# Side-chain replacements in a nanobody against an Rhs family protein

The surface this nanobody covers, on an Rhs family protein from Pseudomonadota, is a stretch of beta strands and their adjoining loops. It mixes acidic side chains with aromatic and aliphatic patches and a lysine.

Target sequence: MCDHRALYNHIQSMVMSTAETITRYFVTYSGVKLPFKLVNELGDSELDNRNTFFRGYFDAEGRLTGFDKMVYGELELAHRYTYHANGALQHAEITDADDELTVLDFDETGQPA

Starting nanobody (VHH, 122 residues): EVQLVESGGGLVQPGGSLRLSCAASGFTFSEYAMSWVRQAPGKGLEWIGRITKSSKTKYNPSLESLVTISRDNSKNTLYLQMNSLRAEDTATYYCARADPLFGPFEGNFDYWGQGTTVTVSS

Nothing here has been measured, and structures and outcomes alike are a model's predictions. Numbering runs sequentially along each chain, without an antibody scheme. Each design makes one replacement in the working design, meaning the best so far, and is compared with it.

## Glutamate 106 to arginine

In the starting binder, Glu106 of CDR3 hydrogen-bonds to target Thr52. With arginine here, the binder is expected to bind less tightly. The model cannot place this variant reliably, so a poor fit for the long, positive side chain is only a guess.

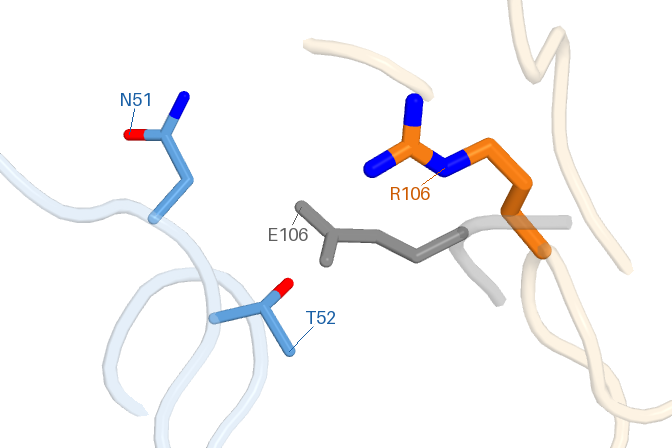
Glutamate 106 (gray) to arginine (orange), with target Asn51 and Thr52 in blue. Only one of the repeated predictions is pictured each time, with dashes for its possible hydrogen bonds; the text follows the consensus of the predictions, so the two can differ.

## Phenylalanine 105 to aspartate

The binder's Phe105, also in CDR3, rests against target Thr52 and Val71. By the model's reckoning, the aspartate variant is about as good a binder as the working design, which stays unchanged. Asp105 still touches Val71 and forms a salt bridge with target Lys69, but lies near the target's negative Glu76. Attraction and repulsion may roughly cancel.

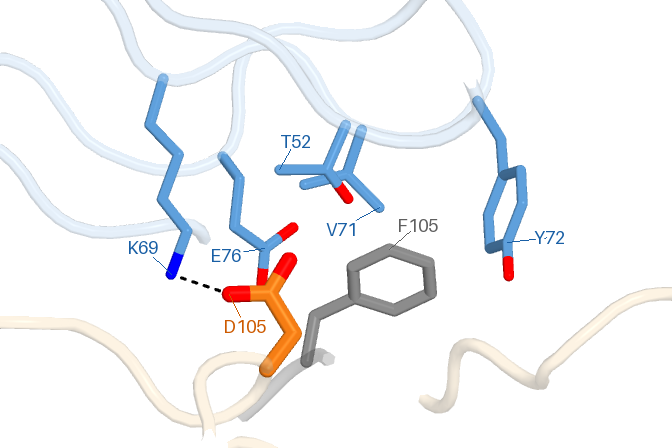
Phenylalanine 105 to aspartate, among target Thr52, Lys69, Val71, Tyr72 and Glu76.

## Arginine 50 to leucine

Arg50 in the binder's CDR2 forms a salt bridge with target Glu76. The complex with leucine in its place is likely far looser than with the working design. No dependable pose emerges, but leucine cannot pair with a carboxylate and may leave Glu76 poorly compensated.

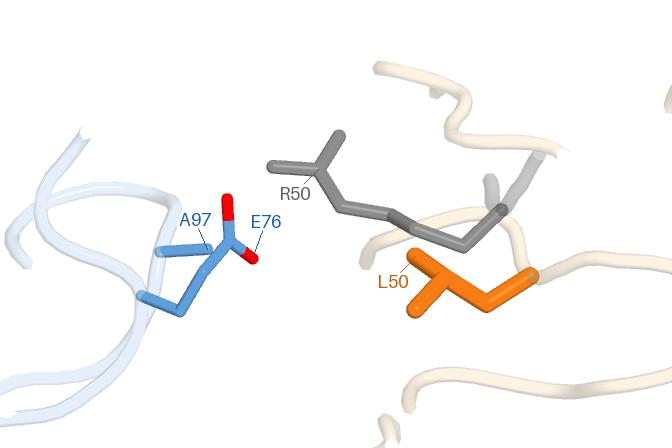
Arginine 50 to leucine, near target Glu76 and Ala97.

## Arginine 50 to serine

This design trades the same arginine, the partner of target Glu76, for a small polar residue. The serine variant is predicted to bind less tightly than the working design. Its contacts are uncertain, but with both a greasy and a polar substitute falling short, arginine's charge and reach probably matter.

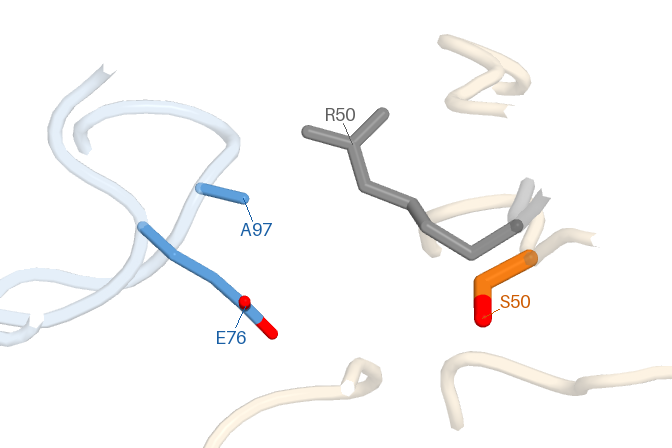
Arginine 50 to serine, near target Glu76 and Ala97.

## Glutamate 106 to threonine

Here binder Glu106, hydrogen-bonded to target Thr52, becomes shorter and neutral. With threonine, the binder is expected to bind about as tightly, and glutamate stays. Thr106 makes no lasting contact with the target. That suggests the hydrogen bond is dispensable, and that arginine brings some cost of its own.

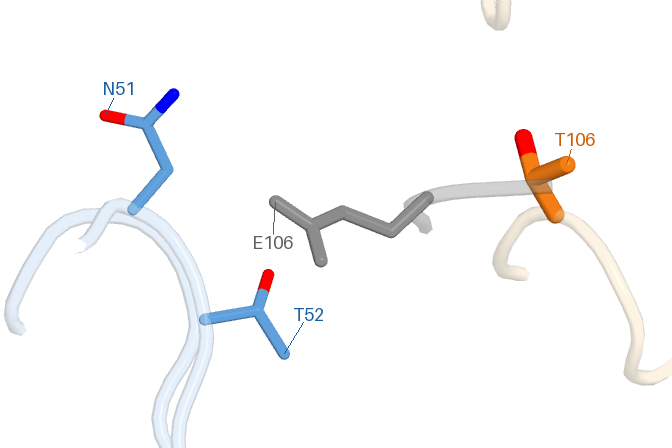
Glutamate 106 to threonine, beside target Asn51 and Thr52.

## Proline 104 to arginine

Pro104 in the binder's CDR3 only grazes target Glu76. The model rates the arginine variant a much weaker binder than the working design. It finds no trustworthy arrangement for the complex. Despite the nearby acid, arginine may be too large for this spot, or be repelled by target Lys69.

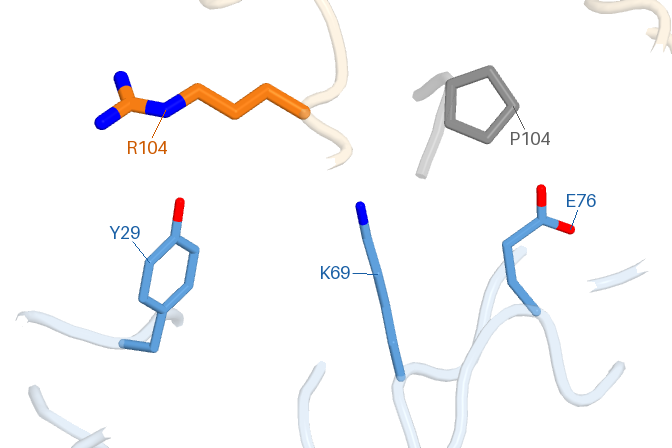
Proline 104 to arginine, laid onto the earlier design's pose, with target Tyr29, Lys69 and Glu76.

## Phenylalanine 105 to tryptophan

This replacement enlarges the binder's ring that lies against target Thr52 and Val71. The complex bearing tryptophan is likely looser than with the working design. Its geometry is unresolved, but since aspartate is tolerated here, excess bulk is a plausible cause.

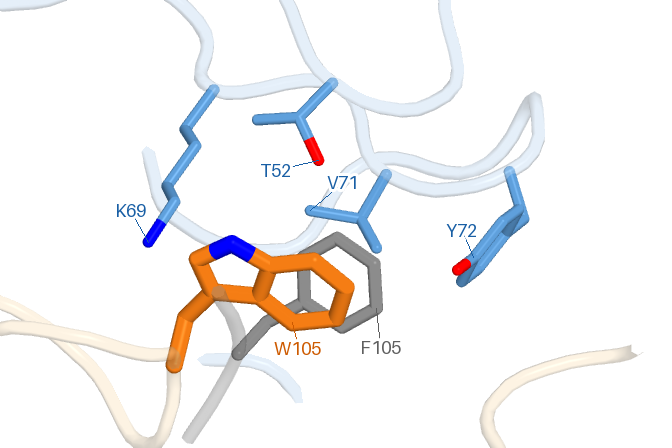
Phenylalanine 105 to tryptophan, among target Thr52, Lys69, Val71 and Tyr72.

## Phenylalanine 102 to leucine

Binder Phe102, in CDR3, sits against the target's aromatic Tyr29 and Phe36. The leucine variant is predicted to bind more tightly, and it becomes the working design. Leu102 keeps both contacts and adds a backbone hydrogen bond to target Lys69. A smaller hydrophobic side chain may cover the patch while letting the main chain settle closer.

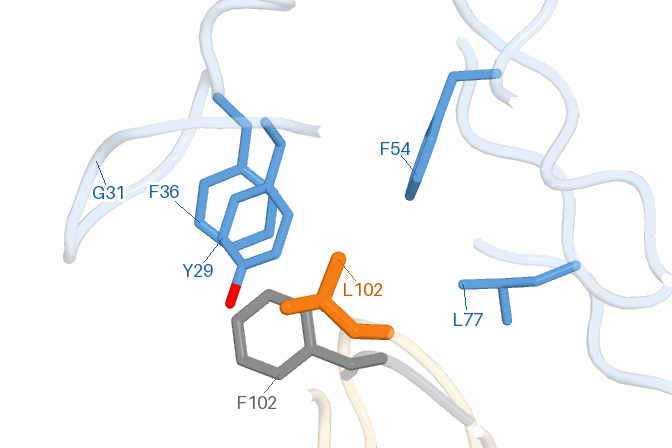
Phenylalanine 102 to leucine, with target Tyr29, Phe36, Phe54 and Leu77.

## Threonine 52 to isoleucine

The binder's own Thr52, in CDR2, touches target Asp98 and hydrogen-bonds to it. With isoleucine, the binder is expected to bind far less tightly. There is no reliable structure to inspect, but isoleucine keeps threonine's branching and lacks its hydroxyl, so it probably presents hydrocarbon to a carboxylate that needs a donor.

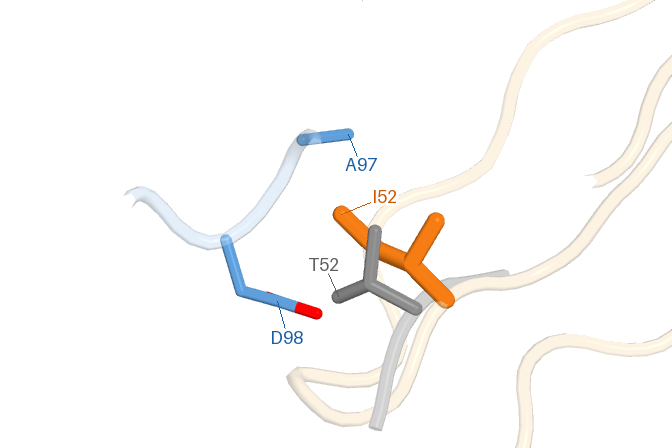
Threonine 52 to isoleucine, beside target Ala97 and Asp98.

## Phenylalanine 105 to glycine

In the working design, binder Phe105 now contacts target Thr52, Lys69, Val71 and Tyr72. By the model's reckoning, the glycine variant is a stronger binder, so Gly105 is carried forward with Leu102.

Glycine merely brushes target Lys69, Val71 and Glu76, and the gains appear elsewhere. Framework Trp47 and Asn60 of the binder meet target Val71 and Tyr72 respectively, while binder Asn108 hydrogen-bonds to Lys69. Removing the ring, or freeing the backbone, may let the surrounding surfaces close up.

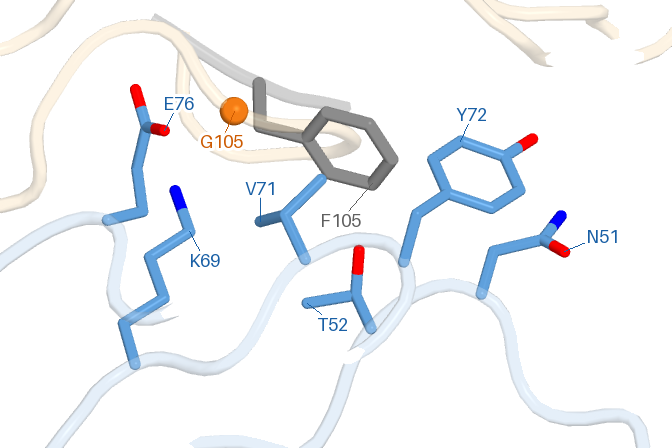
Phenylalanine 105 to glycine, with target Asn51, Thr52, Lys69, Val71, Tyr72 and Glu76.

## Proline 104 to isoleucine

Binder Pro104 now lies against target Glu76. With isoleucine there, the complex is likely much looser than with the working design.

Ile104 makes a backbone hydrogen bond to target Lys69, and binder Leu101 and Asn108 reach target Ile94 and Tyr29 respectively. Binder Lys58, however, loses its hydrogen bond to the backbone of target Val71. The branched side chain may crowd the site, though these contacts hardly explain so large a drop.

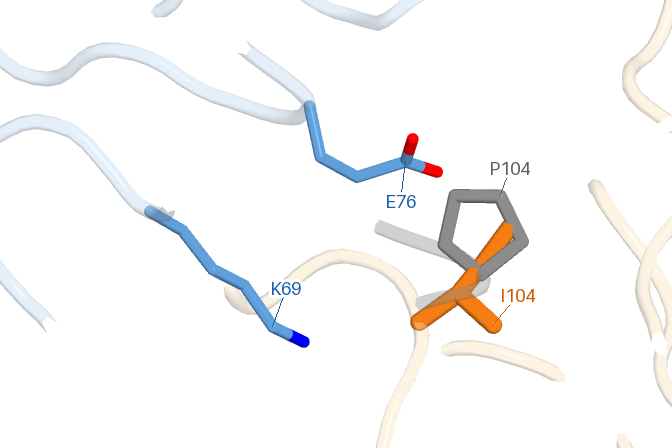
Proline 104 to isoleucine, near target Lys69 and Glu76.

## Threonine 52 to asparagine

This design puts an amide where binder Thr52 offers its hydroxyl to target Asp98. The asparagine variant is computed to bind less tightly than the working design.

The binder shifts, bringing its Asn52, Lys53 and Ser54 into new contacts with target Glu100. Its Arg50 leaves target Glu76 for Asp98, and its Trp47 comes off target Val71 and Tyr72. Polarity alone seems insufficient: threonine's short reach probably helps hold CDR2 in register.

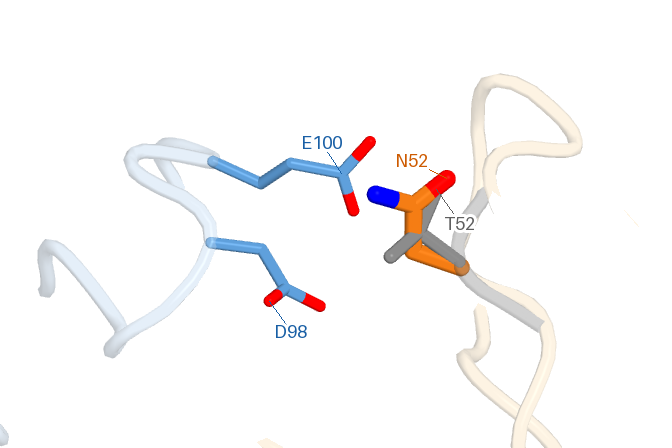
Threonine 52 to asparagine, with the old binder laid onto the new pose, near target Asp98 and Glu100.

## Serine 54 to threonine

Ser54 in the binder's CDR2 makes both backbone and side-chain hydrogen bonds to target Asp98. With threonine, the binder is expected to hold on about as tightly, and serine is retained. Thr54 preserves those bonds and adds some packing against Asp98. The shared hydroxyl appears to matter more than the extra methyl group.

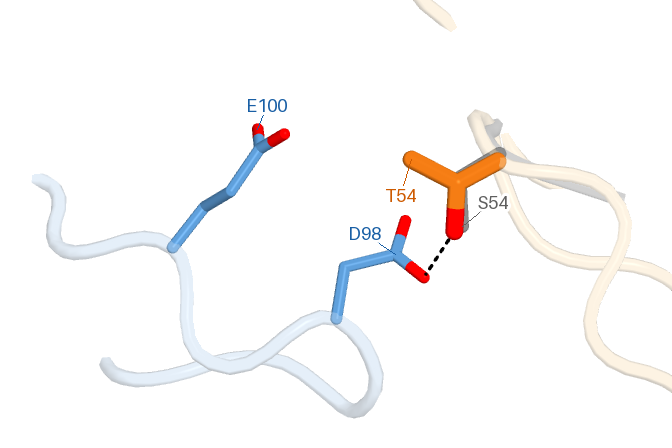
Serine 54 to threonine, beside target Asp98 and Glu100.

## Proline 100 to lysine

Binder Pro100, in CDR3, makes only glancing contact with target Leu77 and Ile94. The model judges the lysine variant about as good a binder as the working design, so proline remains. Lys100 just skims Leu77. Elsewhere, binder Lys58 meets target Val71 and binder Gly103 gains a backbone hydrogen bond to target Lys69, without evident benefit. Position 100 is probably peripheral.

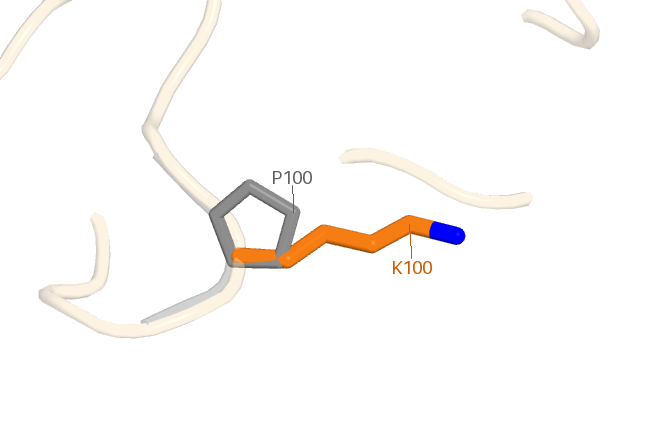
Proline 100 to lysine, with no target residue close enough to draw.

## Leucine 102 to tryptophan

Binder Leu102 covers target Tyr29 and Phe36 and has a backbone hydrogen bond to target Lys69. The complex carrying tryptophan is likely looser than with the working design. Trp102 keeps all these contacts, while Lys69 loses its bond to binder Asn108 and gains one to the backbone of binder Glu106. Since leucine outranks both aromatics, large rings may hinder the loop's seating.

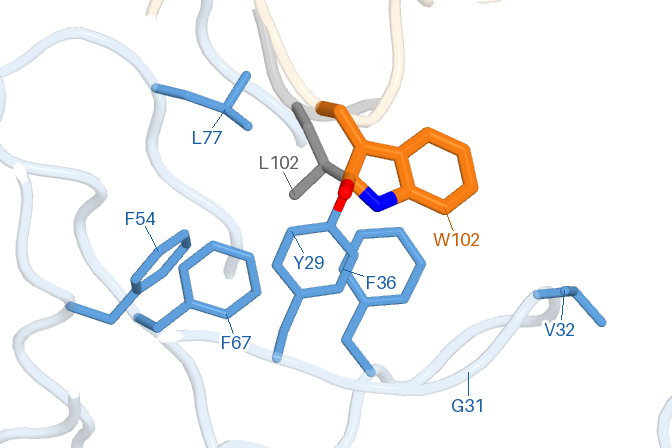
Leucine 102 to tryptophan, with target residues including Tyr29, Phe36, Phe54, Phe67 and Leu77.

## Lysine 58 to tyrosine

Lys58 in the binder's CDR2 forms salt bridges with target Glu74 and Glu76, lies along Glu74, and hydrogen-bonds to the backbone of target Val71. The tyrosine variant is predicted to bind far less tightly than the working design. The model settles on no clear pose, but losing a positive charge between two acids is the likely cost.

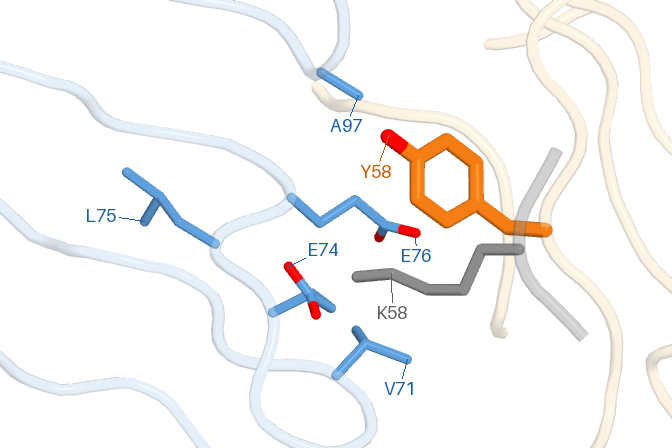
Lysine 58 to tyrosine, among target Val71, Glu74, Leu75, Glu76 and Ala97.

## Lysine 58 to arginine

The same lysine, bridging target Glu74 and Glu76, now gives way to another basic residue. With arginine, the binder is expected to bind about as tightly, and lysine stays. Arg58 keeps both salt bridges and the packing against Glu74, but loses the bond to the Val71 backbone. Charge therefore looks like the main requirement.

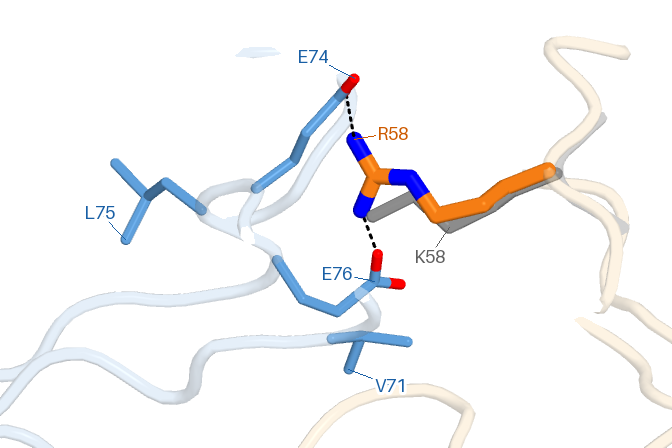
Lysine 58 to arginine, among target Val71, Glu74, Leu75 and Glu76.

## Proline 104 to serine

Binder Pro104, resting on target Glu76, is exchanged for a small polar residue. By the model's reckoning, the serine variant is a stronger binder, and it becomes the working design.

Ser104 makes a backbone hydrogen bond to target Lys69, and binder Lys58 gains contact with target Val71. Isoleucine makes that backbone bond too, so the bond alone cannot be the explanation. Serine probably relaxes proline's constraint without the bulk of isoleucine or arginine.

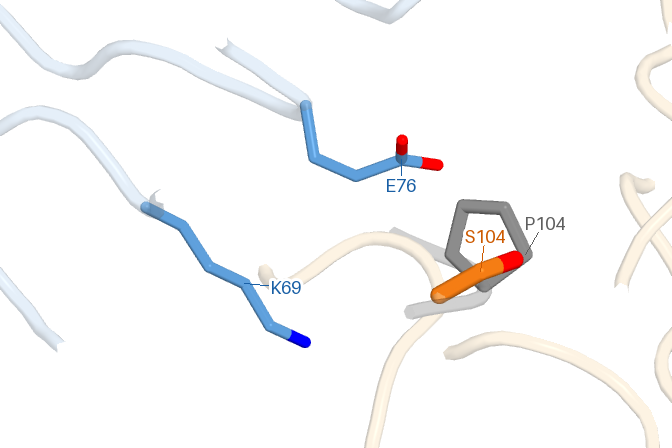
Proline 104 to serine, near target Lys69 and Glu76.

## Leucine 102, serine 104 and glycine 105 together

The best design overall carries phenylalanine 102 to leucine, proline 104 to serine and phenylalanine 105 to glycine, all in CDR3. It is predicted to bind far more tightly than the start, although the modelled interface is only moderately certain.

Final sequence: EVQLVESGGGLVQPGGSLRLSCAASGFTFSEYAMSWVRQAPGKGLEWIGRITKSSKTKYNPSLESLVTISRDNSKNTLYLQMNSLRAEDTATYYCARADPLLGSGEGNFDYWGQGTTVTVSS

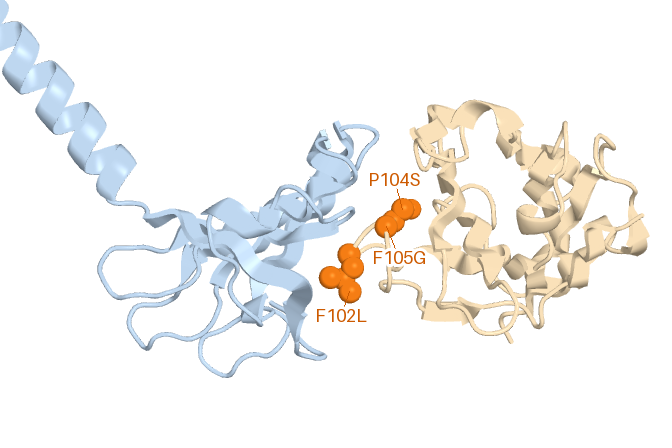
The whole final complex, with the target pale blue, the binder pale orange and the side chains that differ from the start as orange spheres.

## What this target wants from a binder

In CDR2, the predictions favor positive charges and short hydrogen-bond donors facing the target's acids. That means arginine at 50 for Glu76, lysine or arginine at 58 for Glu74 and Glu76, and threonine at 52 with serine or threonine at 54 for Asp98. Binder Lys53 also pairs with target Asp96 and Glu100, and framework Trp47, Asn60 and Pro61 gather around target Tyr72, though no replacement tests these.

In CDR3, they favor a medium-sized hydrophobic residue, leucine, at 102 against target Tyr29 and Phe36. They also favor serine at 104 and glycine at 105, whose small size seems to let the loop settle against target Lys69. Binder positions 100 and 106 look less demanding, apart from arginine at 106.

The model argues against neutral residues at binder positions 50 and 58, losing the hydroxyl at 52, and large side chains at 102, 104 or 105. Added contacts alone are a poor guide, since several variants gain them with no predicted improvement in binding.